# Reshaping a nanobody against a bacterial prolyl isomerase

An arginine rises from a strand of this bacterial peptidyl-prolyl cis-trans isomerase, bringing a positive charge to a site otherwise rich in aromatic rings and polar loops. A 114-residue nanobody is modelled against that surface. All structures and outcomes here are computed, so the verdicts reflect predictions and not measured affinities.

Target sequence: MKKHIFLTALFALIFSLFSHATNVILHTNQGDIVIELDEKNAPISSQNFLQYSQSGFYNGTIFHRVIDGFMIQGGGFSSGMQKKTTHDPIKNEANNGLKNIAGSVAMARTADPHSATSQFFINLVDNTFLNHTAETEQGWGYAVFGKVVEGMDIVNKIAKVQTGRQGFHRDVPK

Starting nanobody: QVQLVESGGGLVQAEGSLRLSCLVSGDVSLVFFMGWYRQAPGKQREFVARINSDGSTLYADSVRGRFTISKDNSKKTLYLQMGSLQPEDTAVYYCRLVSLTTYWGQGTQVTVSS

A model of the two together, with the target as the first chain:
């Protein structure tokens, strides 16, 4: 009788030992932001982000587009607003069921749904109008591939900065 | 080239009403949301209301229940119906359109007298 209950609990513990997630730490001048990648539901976007992270591509990049009450976007420009050279675009995974809720991390792109490369954004609020609704230009949405698990206070601090332009200094000769 | 032109501001007594309009000219793909912001003298520009592309709305706590945002897509016009106006609502009101880029209007003055 009691042996069956013990064995059921042991199986539940074994399942939890096979679960893992990859975390990426963004070291910013405002503090650290820890992003947990959803490699199961967004394998292409997660691997793309991880490859840029591991190669040092994001080092020295800025959050070049900050809109309080919406999102912060980075990963494409250095502090001098130099656009960095990227690999080929990846396909849009926004049809994966992950939603653009507060704290989620998604791929930025052009109007072409399959144009994401290195740029990403962190949702500051629930942005349901960014979610996938159809495989059309208007309906593809934006592919969530992770979430902030530590440092959302740092994300919110960055969102208060109205300074995407203050990262530019036109007068510095080199 | 996209332009936003606000109108409907003016002087109104406390507890009065005004309706602001924002006309959008030019072509914009992928509109995420439109909204209203305001800036009182000596203060930073602050959020008032927005309407998302799916029609959902969001209001600042200070205006909830008094202001209503709406849009008329056929007229390419965003509206802000302002009721129960108070002197604290005195500001320049700005229309904003957020797509892949951000557009701002030039603003319209609202002055609420006591």
């Amino acid at each position: 009788m009691k042996k069956h209950i013990f064995l059921t609990a042991l199986f539940a513990l074994i399942f939890s030992l096979f679960s893992h997630a990859t975390n990426v730490i963004l070291h910013t001048n405002q503090g650290d932001i820890v992003i947990e990648l959803d490699e199961k539901n967004a394998p292409i976007s997660s691997q793309n982000f991880l490859q840029y992270s591991q190669s040092g591509f994001y080092n020295g990049t800025i959050f070049h587009r900050v809109i309080d009450g919406f999102m912060i976007q980075g990963g494409g420009f250095s502090s001098g607003m130099q656009k960095k050279t990227t690999h080929d675009p990846i396909k849009n995974e926004a049809n994966n069921g992950l939603k653009n809720i507060a704290g989620s991390v998604a791929m930025a792109r052009t109007a072409d749904p399959h144009s994401a490369t290195s740029q990403f954004f962190i949702n500051l609020v629930d942005n349901t109008f960014l979610n996938h609704t159809a495989e059309t230009e208007q309906g593809w949405g934006y592919a969530v591939f992770g979430k902030v698990v530590e440092g959302m206070d740092i994300v919110n601090k960055i969102a208060k900065v109205q300074t995407g332009r203050q990262g530019f200094h036109r007068d510095v000769p080199k | 080239q996209v332009q936003l032109v606000e109108s409907g501001g003016g002087l109104v007594q406390a507890e009065g009403s005004l309706r602001l309009s924002c006309l959008v000219s030019g072509d914009v793909s992928l509109v995420f949301f439109m909204g209203w912001y305001r800036q009182a003298p000596g203060k930073q520009r602050e959020f008032v209301a927005r309407i998302n592309s799916d029609g959902s709305t969001l209001y600042a706590d200070s205006v909830r229940g008094r202001f209503t945002i709406s849009k008329d897509n056929s007229k390419k016009t965003l509206y802000l119906q302002m009721g129960s106006l108070q002197p604290e609502d005195t500001a320049v009101y700005y229309c904003r359109l957020v797509s892949l880029t951000t557009y701002w209007g030039q603003g319209t003055q609202v002055t609420v007298s006591s």

Numbering runs sequentially along each chain, without an antibody numbering scheme. That arginine is the target's Arg65, and the nanobody's CDR3 loop hydrogen-bonds to it while touching target Ile67, Phe70, Thr110 and Ala111. CDR1 lies against the target's Phe70, Phe129, Leu130 and Tyr142, and reaches its Ala111 and Gln138. CDR2 meets target Gly69, Thr128 and Phe129.

Every change is made to the nanobody, and each candidate is built on and compared with the running best, initially the starting design.

## F32M + L100Q + T102D

This candidate comes out ahead in the prediction. In CDR3, Asp102 turns threonine's hydrogen bond with target Arg65 into a salt bridge. Gln100 keeps leucine's contact with target Thr110 but gives up Ala111 and a backbone bond to Arg65. In CDR1, Met32 retains target Phe70, Leu130 and Tyr142 while letting go of Phe129.

The new charge pair is a plausible source of the gain, though its share cannot be separated. All three changes are carried forward.

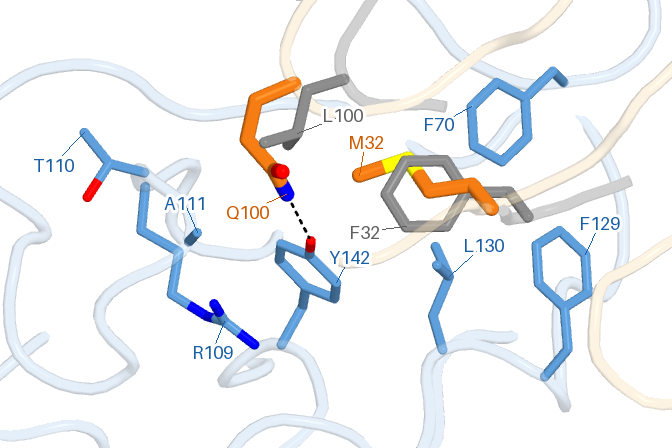
F32M and L100Q near target Phe70, Thr110 and Tyr142, with old side chains in gray, new ones in orange and target residues in blue. Here and below, any dashes link polar atoms that lie close in one sampled model; some don't hold up in repeat predictions, and the text doesn't count them.

## M32F + L58N + Q100S

The prediction puts this trio behind. Phe32 recovers target Phe129, but in CDR2, Asn58 loses leucine's faint touch on target Gly69. The short Ser100 leaves target Thr110 and only grazes Arg65. Those losses may outweigh the restored aromatic contact, and the running best stands.

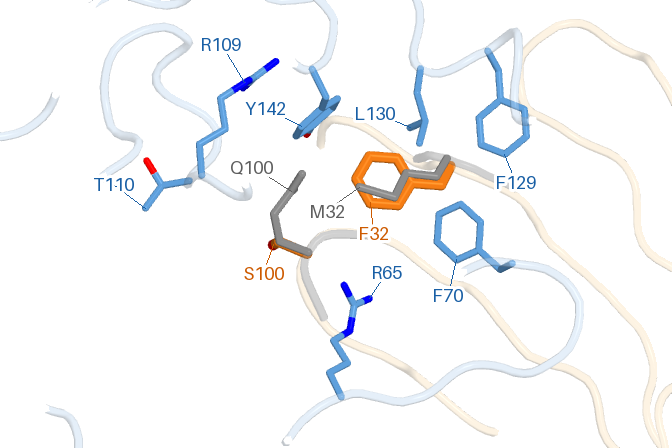
M32F and Q100S with target Arg65, Thr110, Phe129 and Tyr142.

## M32I + R50S + D102E

Here the candidate falls far behind, and the prediction cannot place it on the target with confidence. In the running best, CDR2's Arg50 hydrogen-bonds to the target's Gly69 backbone and Asn127 and leans on Phe70, a span too long for serine. Isoleucine also adds a branch at 32, and glutamate lengthens the acid that pairs with target Arg65. Any of these could matter, and none is kept.

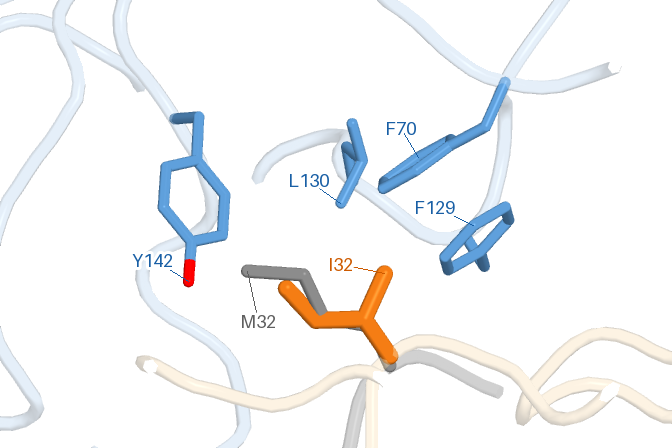
M32I beside target Phe70, Phe129, Leu130 and Tyr142.

## F33I

On its own, F33I is predicted to bind more weakly. This CDR1 position still touches target Phe70 and now reaches Phe129, but neighbouring Met32 loses its hold on Phe70. A flat ring probably fits here better than a branched chain, so Phe33 stays.

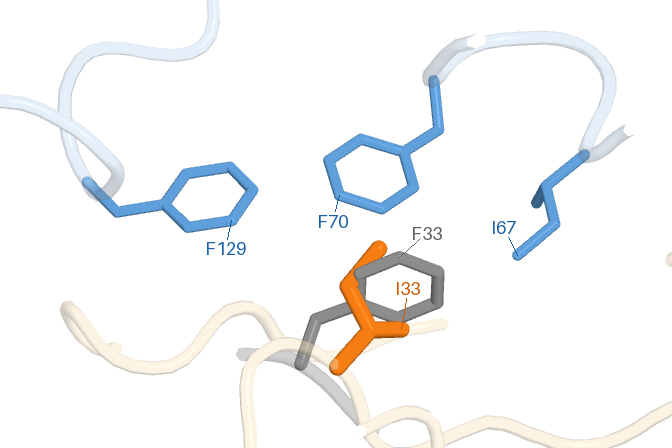
F33I among target Ile67, Phe70 and Phe129.

## D54V + S99N

This pair lands far behind in the prediction and is dropped. Val54 in CDR2 rests on target Phe129 as aspartate did, and Asn99 in CDR3 keeps serine's backbone hydrogen bond to target Arg65. The nanobody's Met32 even gains Phe129. The contacts do not explain so large a decline.

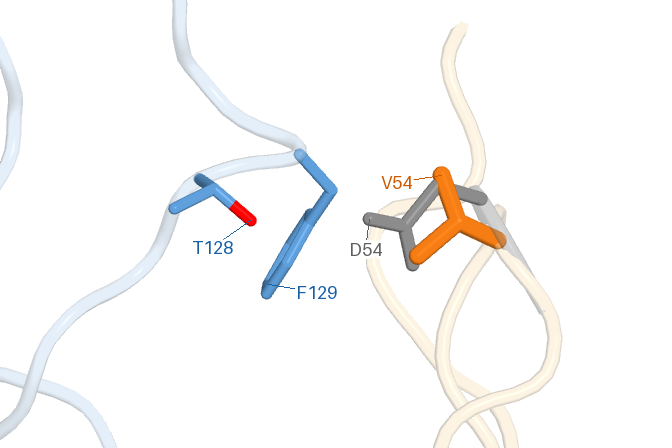
D54V next to target Thr128 and Phe129.

## L30I + R50K + N52R

Much weaker binding is predicted for this combination. In CDR1, Leu30 sat against target Ala111 and Gln138, whereas isoleucine only skims them and their neighbours. Arg52 in CDR2 keeps asparagine's contact with target Phe129.

Lys50 preserves the positive charge but loses the hydrogen bonds to target Gly69 and Asn127, along with the Phe70 contact. Its single amino group may be a poor substitute for arginine's broad guanidinium. The running best is unchanged.

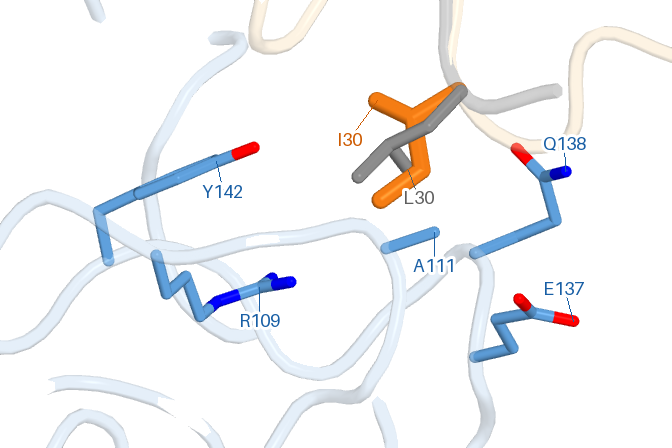
L30I facing target Arg109, Ala111, Gln138 and Tyr142.

## S53F

The S53F candidate is predicted to bind more tightly. Serine at this CDR2 position scarcely reached target Phe129, while phenylalanine settles against both Phe129 and Gln138, probably covering surface that serine left open.

The nanobody's framework joins in too. Tyr37 hydrogen-bonds to the backbone of target Asp68, Phe47 rests against that residue, and the backbone of Arg45 bonds to target Gln162. Although Met32 loses target Leu130, this becomes the running best.

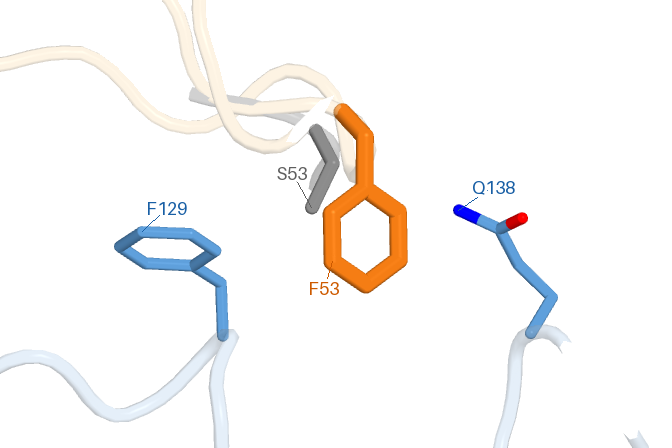
S53F with target Phe129 and Gln138.

## M32F + F53S

Together these reversions come out behind in the prediction. Phe32 adds target Phe129 and Leu130, and the nanobody's Gln100 gains hydrogen bonds to the target backbone at Arg109 and Thr110. However, Ser53 gives up the ring's contacts, and framework Tyr37 and Phe47 release target Asp68. A ring at 32 apparently cannot replace the one at 53, so Met32 and Phe53 remain.

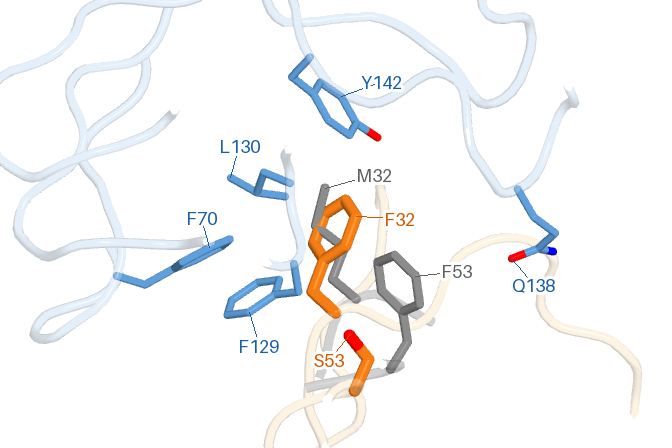
M32F and F53S around target Phe70, Phe129, Gln138 and Tyr142.

## F53T + Q100Y

Predicted binding weakens with this pair. Tyr100 touches target Thr110 and Ala111, as glutamine does in the running best. Thr53 merely brushes target Phe129, and the nanobody's Arg45 loses its bond to target Gln162. Threonine, like serine, seems too small for position 53. Neither change is adopted.

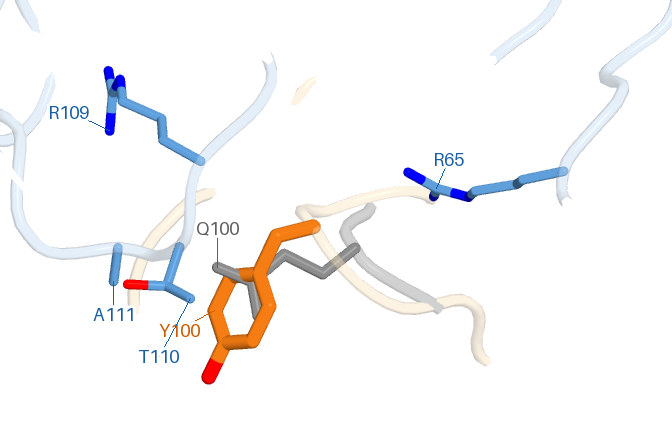
Q100Y near target Arg65, Arg109, Thr110 and Ala111.

## R50Q

This single change sends the candidate far behind in the prediction. Glutamine makes no lasting contact where arginine bonded to the target's Gly69 backbone and Asn127. The framework's contacts with target Asp68 and Gln162 disappear as well.

Arg50 therefore appears to anchor this side of the interface, and it stays. A need for its reach and hydrogen-bonding head would also fit the serine and lysine candidates.

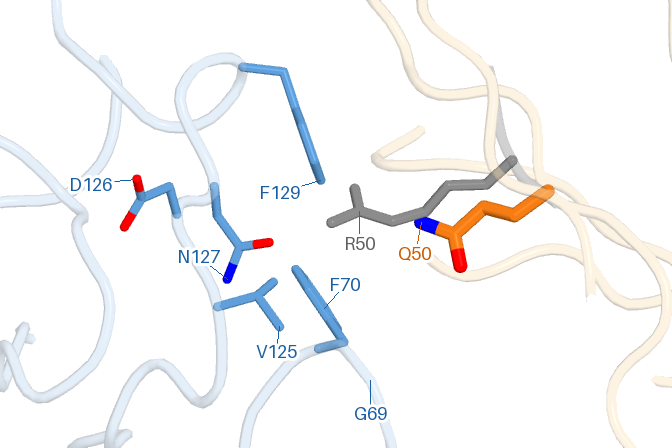
R50Q beside target Gly69, Phe70, Asn127 and Phe129.

## L30F + R96S

The prediction places this candidate ahead. Phe30 keeps leucine's contact with target Gln138 but not Ala111, and Ser96 in CDR3 gives up arginine's contact with target Ile67. The nanobody's Phe53 also leaves Gln138, and its Asp54 eases away from Phe129.

These losses do not explain the gain. The ring may suit Gln138, or removing a positive charge may help near target Arg65, but both ideas are conjecture. The pair enters the running best.

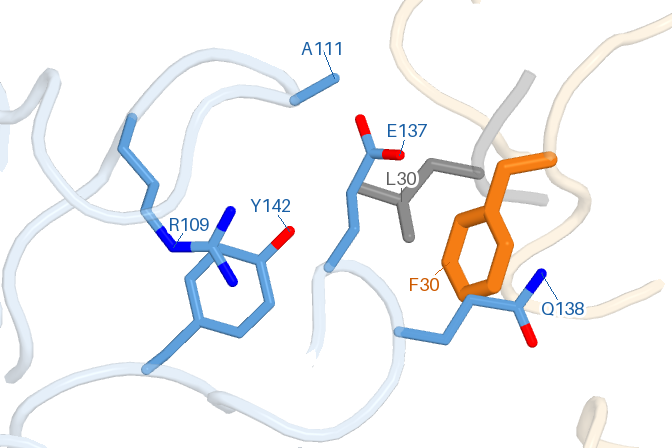
L30F among target Ala111, Glu137, Gln138 and Tyr142.

## L58M

L58M comes out about level in the prediction. Leu58 now lies against target Val125, and methionine does the same. Either nonpolar chain seems adequate for this small hydrophobic patch, and leucine is retained.

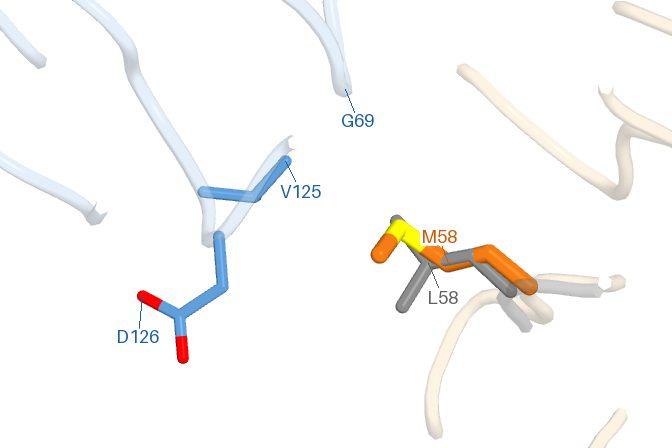
L58M near target Gly69, Val125 and Asp126.

## Q100Y

Tried alone, Q100Y leaves predicted binding about the same. Tyrosine keeps glutamine's contact with target Thr110 and adds Ala111, to no clear benefit. This suggests that threonine was the costly half of F53T + Q100Y, although the background has since changed. Gln100 stays.

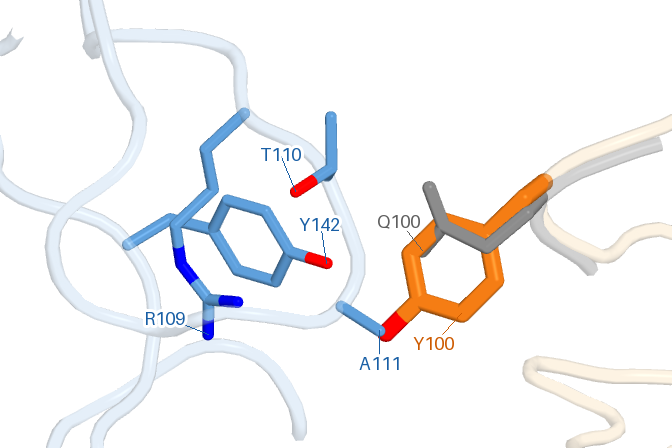
Q100Y with target Arg109, Thr110, Ala111 and Tyr142.

## L58N + S96R + Q100L

This set is predicted to bind more weakly. The polar Asn58 only grazes target Val125 and Asp126, and Leu100 leaves target Thr110 for a faint touch on Arg65. Arg96 regains target Ile67. Looser packing at 58 and 100 could explain the decline, as could the returning charge, and all three changes are set aside.

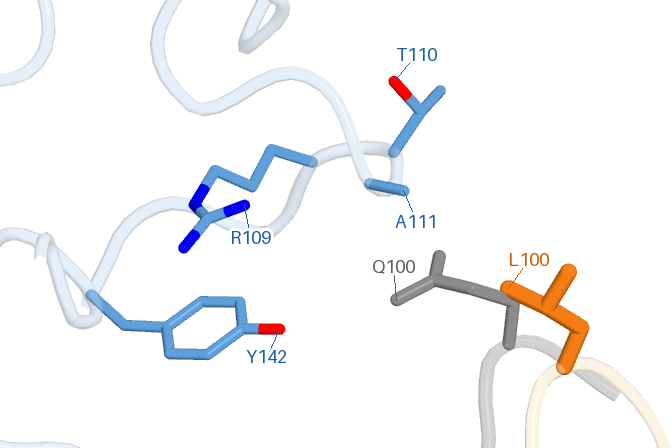
Q100L beside target Arg109, Thr110, Ala111 and Tyr142.

## M32F + N52S + D54L

The candidate finishes far behind, with no reliable predicted placement on the target. In the running best, Met32 sits against target Phe129 and Tyr142, Asn52 rests on Phe129, and Asp54 just brushes it. Reshaping so much around one ring may disrupt the fit, but no single change can be blamed and none is kept.

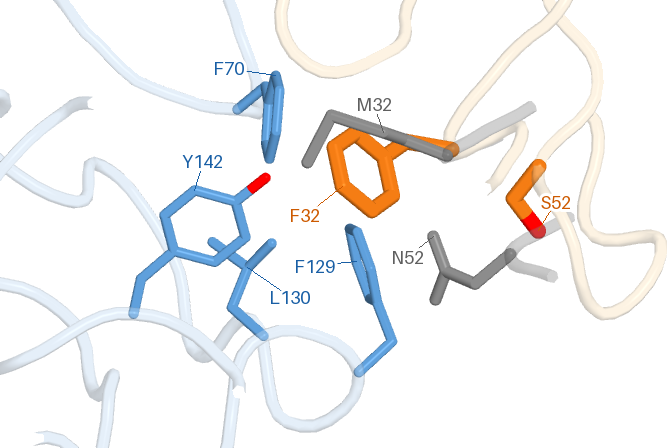
M32F and N52S around target Phe70, Phe129, Leu130 and Tyr142.

## M32L + N52Y + F53S

A large drop in predicted binding follows these changes, and the nanobody shifts on the target. Leu32 keeps target Phe129 and Tyr142, and Tyr52 holds Phe129 while reaching Arg170, but Ser53 hardly meets Phe129. Framework Tyr37 and Phe47 lose their hydrogen bonds to target Asp68, with Phe47 bonding to Gln166 instead. Bulk at 52 may displace the nanobody just as the ring at 53 is lost. The running best holds.

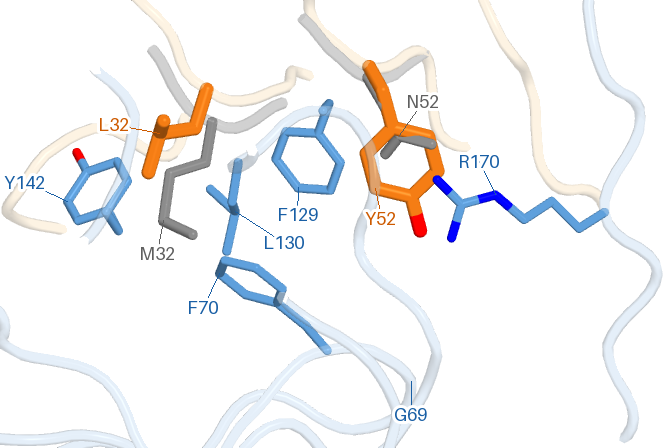
M32L and N52Y near target Phe129, Tyr142 and Arg170, with the old nanobody laid onto the new pose.

## The resulting design

The overall best is the L30F + R96S candidate, which carries L30F + F32M + S53F + R96S + L100Q + T102D relative to the start. It comes out far ahead of the starting design in the prediction, with a confidently modelled interface.

Final nanobody: QVQLVESGGGLVQAEGSLRLSCLVSGDVSFVMFMGWYRQAPGKQREFVARINFDGSTLYADSVRGRFTISKDNSKKTLYLQMGSLQPEDTAVYYCSLVSQTDYWGQGTQVTVSS

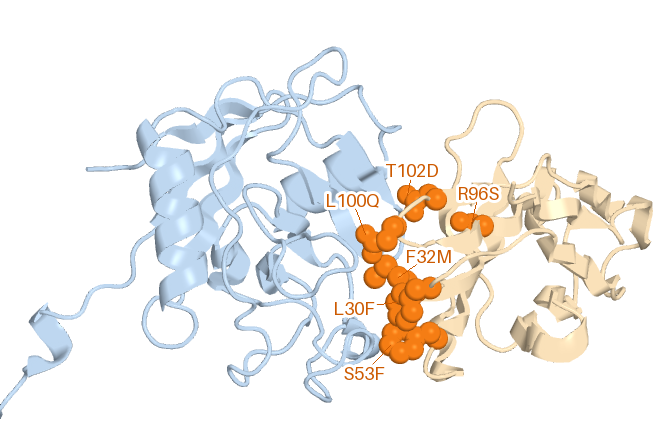
The final complex, with the target in pale blue, the nanobody in pale orange and side chains that differ from the start as orange spheres.

## What this target wants from a binder

Single changes give the firmest guidance. The predictions favor arginine at nanobody position 50, bonding to target Gly69 and Asn127, and phenylalanines at 33 and 53, against target Phe70 and Phe129 respectively. Framework Tyr37 and Phe47 accompany these by holding target Asp68.

With less certainty, since they arrived in groups, the predictions favor Asp102 opposite target Arg65, Met32 against target Phe129 and Tyr142, Phe30 by target Gln138, and serine at 96. In CDR3, Val98 covers target Ile67 and the Ser99 backbone bonds to Arg65. There is some freedom at 58, where leucine or methionine covers target Val125, and at 100, where glutamine or tyrosine meets target Thr110.

The predictions argue against replacing Arg50, swapping the ring at 33 for isoleucine, or putting a small polar residue at 53. Positions 52 and 54 also deserve caution, since every candidate altering either falls far behind, though always alongside other changes.